# Substitutions in a minibinder against a Scytonema CheW-like protein

A tyrosine stands out at the site, on a loop beside a proline and a cysteine, offering an aromatic face and a hydrogen-bonding hydroxyl. It belongs to the target, a CheW-like domain-containing protein from an unclassified Scytonema.

Target sequence: MLMDVSNEISIDAESGMMLPLPLLQHHYILTEIGQQQIVFPSRWVAEIMLVKRLQILTLPCYSPILLGVTHHQGDVVPLISSSIFLSENPGQPVRSAFTEVLHVVRLNRVTEKLAGVGIVVDRVIGNISETQDSAPELTRRQFQLQDIPDQVWQPQR

Starting 63-residue binder: SYSIAHEFLRDFLEFLREQIDVMSEKEKEEKLKELRKMLRFLPSLSPDIRKEIEELIREIESA

All structures are models, and every binding outcome is a computed prediction, not a measurement. Each mutant is built on and compared with the baseline, the best design so far. Residues belong to the binder unless assigned to the target.

## 1. I4F and L42M

All told, the I4F/L42M mutant is predicted to bind more weakly. In helix 1, Phe4 packs on target Val117 and Trp153, where isoleucine made only glancing contacts. However, Met42 loses the loop leucine's packing on target Leu57 and Val69, which may outweigh that gain.

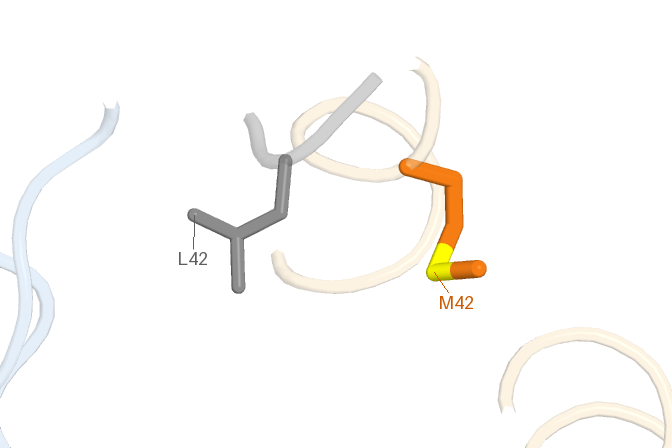
L42M, with the old binder laid onto the new pose and no target residue close enough to draw; close-ups show old side chains gray, new ones orange and target residues blue. The close-ups each come from a single predicted structure, whose polar contacts are dashed; only those that persist from model to model count as bonds in the text.

## 2. F15Y

The predicted effect of F15Y is unfavorable for binding. Tyr15, in helix 1, still packs on target Cys61, Pro155 and Arg157 but loses Gln156. Its hydroxyl gains no hydrogen bond, so it may add a desolvation cost without compensation.

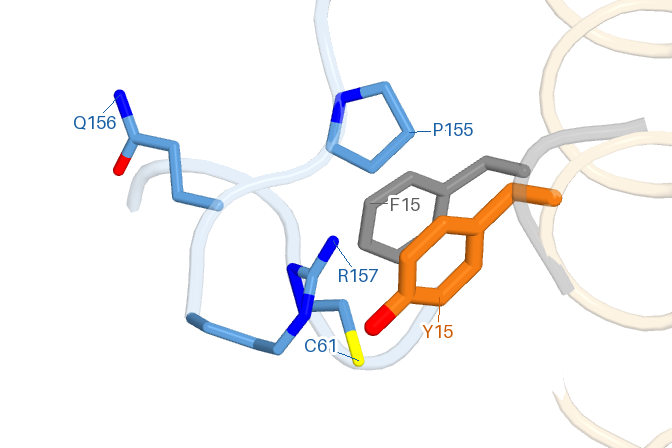
F15Y with target Cys61, Pro155, Gln156 and Arg157.

## 3. I53T

Once I53T is in the sequence, affinity is expected to be higher. Neither residue at this helix 3 position steadily touches the target, so the contacts do not explain the gain. Thr53 joins the baseline.

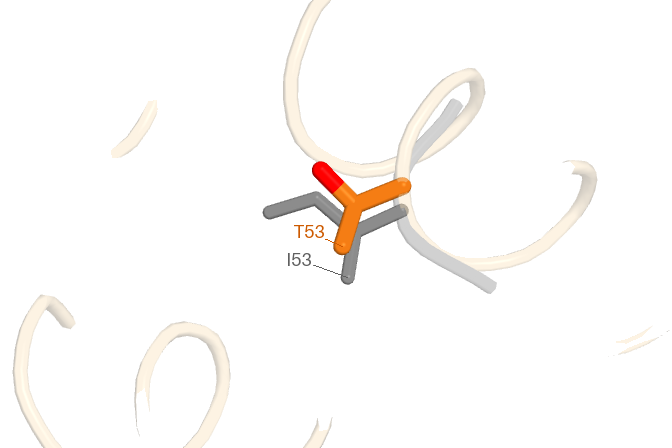
I53T, with no target residue close enough to draw.

## 4. Y2T, L9I and L42H

The Y2T/L9I/L42H mutant is predicted to bind far more weakly. No reliable pose emerges, so its contacts are unknown. In the baseline, Tyr2 packs on target Asp75, Arg106, Ala115 and Gly116, Leu42 packs on target Leu57 and Val69, and Leu9 only grazes the surface. Shrinking the tyrosine or making position 42 more polar could each be costly.

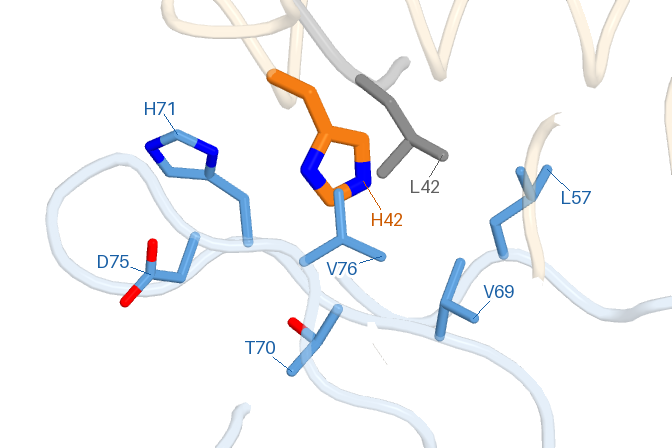
L42H with target Leu57, Val69 and His71 among the residues drawn.

## 5. F8V, F12W and F41R

Together, F8V, F12W and F41R have a favorable predicted effect on binding. Val8 keeps packing on target Tyr62 and Trp153 but gives up Leu59, Leu66 and Val69. Trp12 adds target Leu59 to the Pro60 and Tyr62 contacts of phenylalanine, and hydrogen-bonds to the Pro60 backbone. The backbones of both new residues hydrogen-bond to target Tyr62.

In helix 2, Arg41 trades packing on target Gln55, Ile56 and Leu57 for a hydrogen bond to the Leu54 backbone. A smaller residue at position 8 may let helix 1 settle against the tyrosine, although no substitution is isolated. All three carry forward.

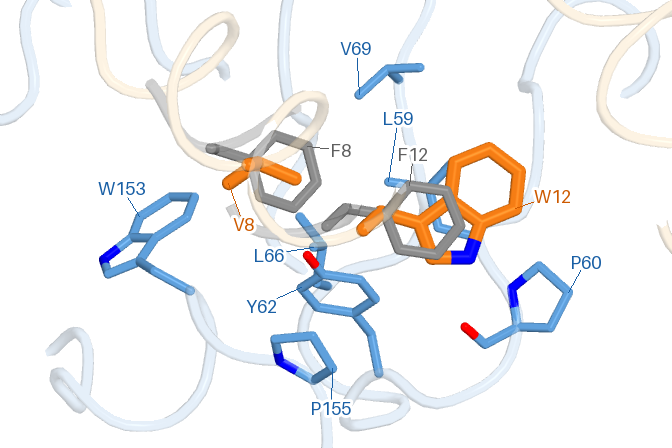
F8V and F12W with target Leu59, Pro60, Tyr62 and Trp153.

## 6. E18K, E34R and S44T

With E18K, E34R and S44T in place, predicted affinity is essentially unchanged. Lys18 forfeits the glutamate's salt bridge to target Arg157. Arg34 turns marginal contacts into packing on target Leu57 and Pro60 and a hydrogen bond to Thr58. Thr44 hydrogen-bonds to the backbone of target Gly74, replacing the serine's bonds to His71 and Asp75. Gains and losses may cancel, and the baseline stands.

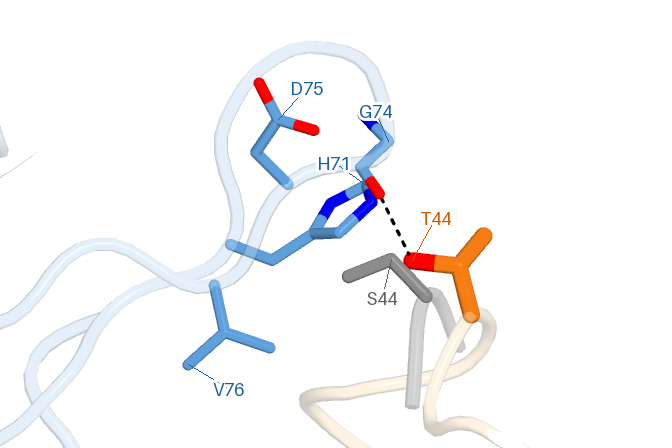
S44T with target His71, Gly74, Asp75 and Val76.

## 7. A5G

Overall, the A5G mutant is predicted to bind more weakly. Ala5 packs on target Val76 and Pro78, which glycine merely brushes. Neighboring binder residues pick up contacts there, but apparently do not offset the missing methyl group or glycine's greater flexibility.

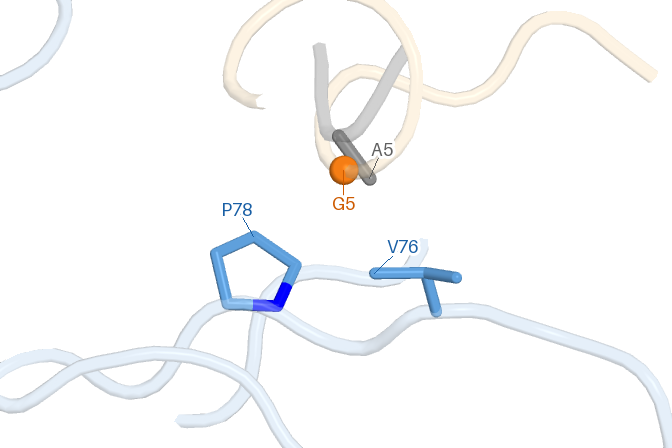
A5G with target Val76 and Pro78.

## 8. I4P and A5G

The computed effect of I4P with A5G is favorable for binding. Pro4 packs on target Pro78, Gly116 and Val117, whereas isoleucine leaned on Trp153. Gly5 now forms a backbone-to-backbone hydrogen bond with target Val76, and Ser3 bonds to target Asp75.

Because A5G alone is unfavorable, proline makes the difference in this pair. It plausibly fixes the start of helix 1 so that glycine can approach the target strand closely. Both substitutions enter the baseline.

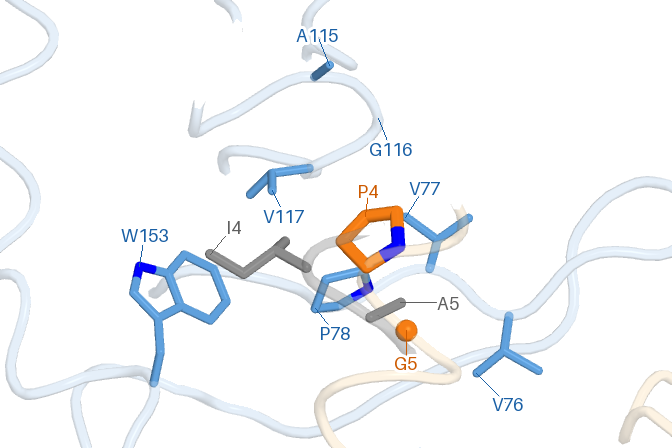
I4P and A5G with target Val76, Pro78, Gly116 and Val117.

## 9. G5W, E34L and R41W

Once G5W, E34L and R41W are introduced, affinity is expected to be far lower. The model finds no dependable binding arrangement. Previously, Glu34 packed on target Pro60 and Arg41 only skimmed the target. Tryptophan may not fit where Gly5 meets the backbone of target Val76, though the other substitutions could contribute.

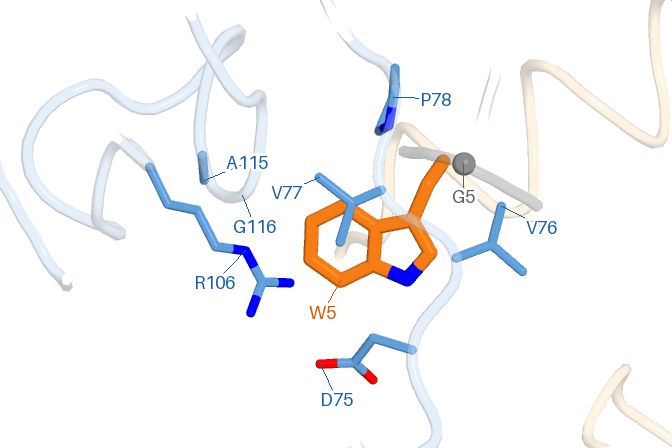
G5W with target Asp75, Val76, Val77 and Pro78.

## 10. P4A and F15R

On balance, the P4A/F15R mutant is predicted to bind more weakly. Ala4 retains only target Pro78, and the hydrogen bonds from Ser3 and Gly5 disappear. Arg15 bonds to the backbone of target Pro155 but loses Cys61 and Gln156, while Trp12 loses its bond to target Pro60. Helix 1 appears less well seated at both positions.

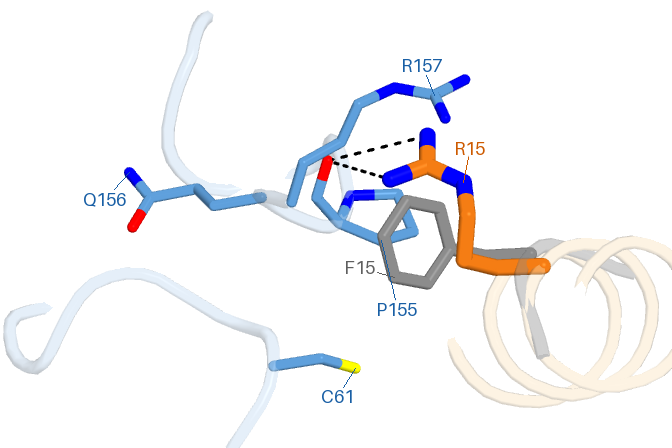
F15R with target Cys61, Pro155, Gln156 and Arg157.

## 11. R41K and L45N

The predicted effect of R41K and L45N on binding is strongly unfavorable. Lys41 packs on target Leu57, and Asn45 hydrogen-bonds to target His71, where leucine had no steady contact. Meanwhile, Ser44 loses its own bond to that histidine, and Leu42 leaves target Leu57 and Val69. Leu45 may help shape the binder's loop, but the contacts alone hardly explain so large a drop.

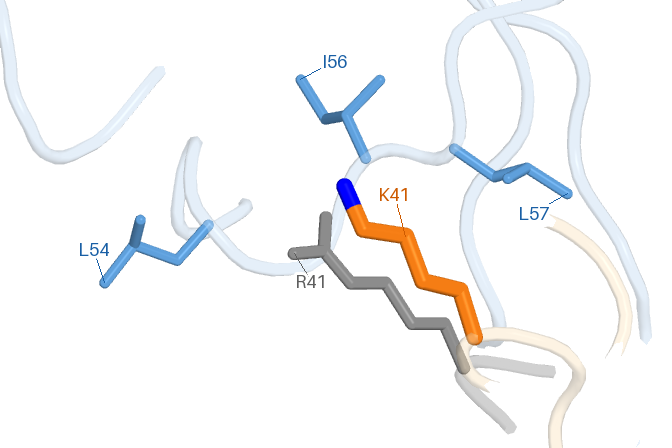
R41K with target Leu54, Ile56 and Leu57.

## 12. V8W and F15I

With V8W and F15I in the sequence, expected affinity is far lower. No trustworthy pose results. Val8 sat against target Tyr62 and Trp153; although phenylalanine fitted there originally, tryptophan may be too bulky alongside Trp12. Ile15 also removes the ring that covered target Cys61 and Pro155 through Arg157.

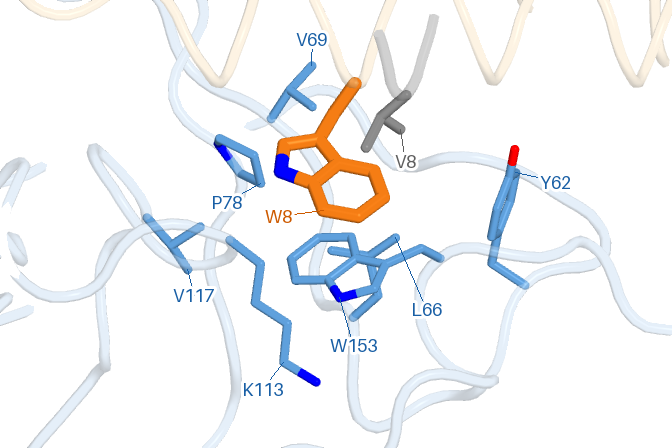
V8W with target Tyr62, Leu66, Val69 and Trp153.

## 13. P4A and M38Y

Taken together, P4A and M38Y give a mutant predicted to bind more weakly. In helix 2, Tyr38 keeps the methionine's contact with target Leu57, adds Leu59 and bonds to the Thr58 backbone. Ala4 again loses target Gly116 and Val117, and Ser3 loses its bond to target Asp75. The repeated pattern suggests that proline matters, although P4A is never tested alone.

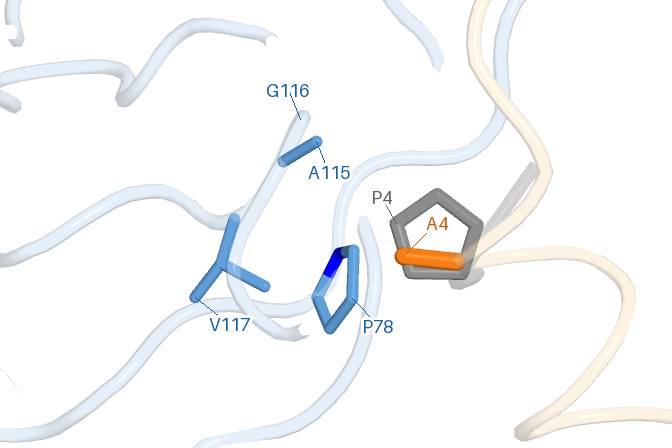
P4A with target Pro78, Ala115, Gly116 and Val117.

## 14. E34I and I60V

The modeled effect of E34I and I60V is favorable for binding. Like glutamate, Ile34 packs on target Pro60, and a nonpolar side chain may suit that ring better. Position 60, in helix 3, has no steady target contact before or after. Arg41 gains a bond to the backbone of target Ile56, while Leu42 trades target Leu57 and Val69 for His71, so those earlier contacts appear dispensable here. Both substitutions carry forward, their shares unresolved.

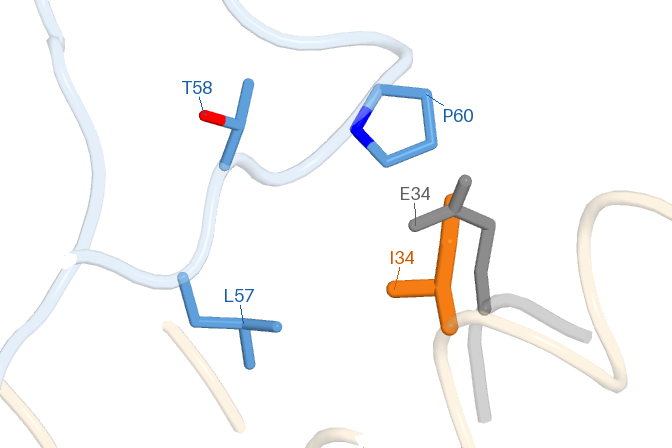
E34I with target Leu57, Thr58 and Pro60.

## 15. L9I and S44G

Once L9I and S44G are present, predicted affinity is about the same. Ile9 loosens the leucine's packing on target Leu59 and Val76, and Gly44 loses the serine's hydrogen bonds to target His71 and Asp75. These contacts seem to contribute little, and the baseline is retained.

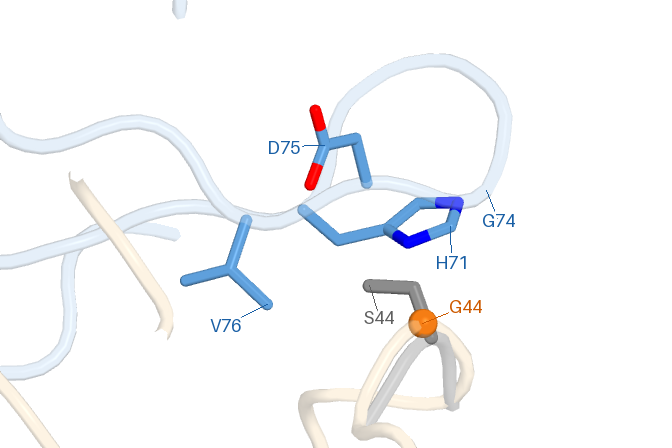
S44G with target His71, Gly74, Asp75 and Val76.

## 16. P4M and W12K

All told, the P4M/W12K mutant is predicted to bind far more weakly. Met4 reaches target Lys113 and Trp153 but loses Gly116, and the Ser3 and Gly5 hydrogen bonds vanish. Lys12 preserves the hydrogen bonds to target Pro60 and Tyr62 but no longer packs on the proline. Losing the rigid Pro4 and placing a charge on a largely nonpolar patch may both hurt.

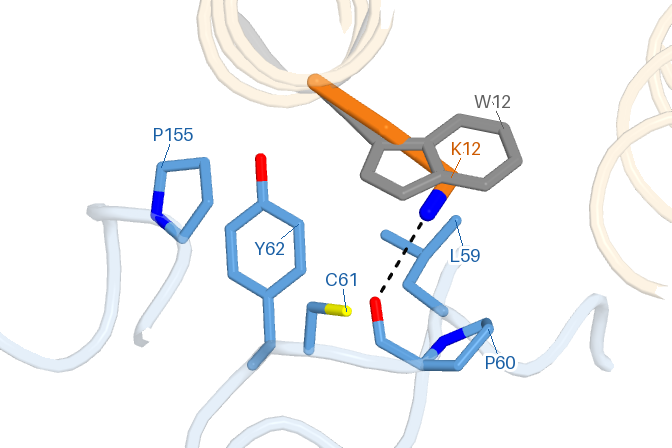
W12K with target Leu59, Pro60, Cys61 and Tyr62.

## What the target wants

The best design is mutant 14, which carries I4P, A5G, F8V, F12W, E34I, F41R, I53T and I60V. It has a confidently modeled interface and is predicted to bind far better than the starting binder.

Final sequence: SYSPGHEVLRDWLEFLREQIDVMSEKEKEEKLKILRKMLRRLPSLSPDIRKETEELIREVESA

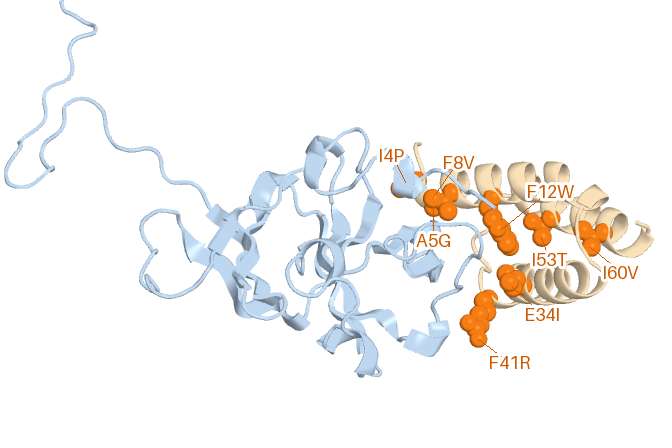
The final complex, with the target pale blue, the binder pale orange and side chains that differ from the start as orange spheres.

The predictions favor an interface carried by helix 1. Pro4 paired with Gly5 fits against target Val76, Pro78 and Val117. A compact Val8 and a broad Trp12 meet target Tyr62, while Phe15 covers target Cys61 and Pro155. Helix 2 supports these with nonpolar Ile34 on target Pro60 and Arg41 bonding to the target backbone. Positions 9 and 44 appear more tolerant.

The predictions disfavor glycine at position 5 without the preceding proline, and tyrosine at 15. With less certainty, since these come from combined substitutions, they also argue against replacing Pro4, Leu45 or the ring at 15, putting tryptophan at 5 or 8, or placing lysine at 12.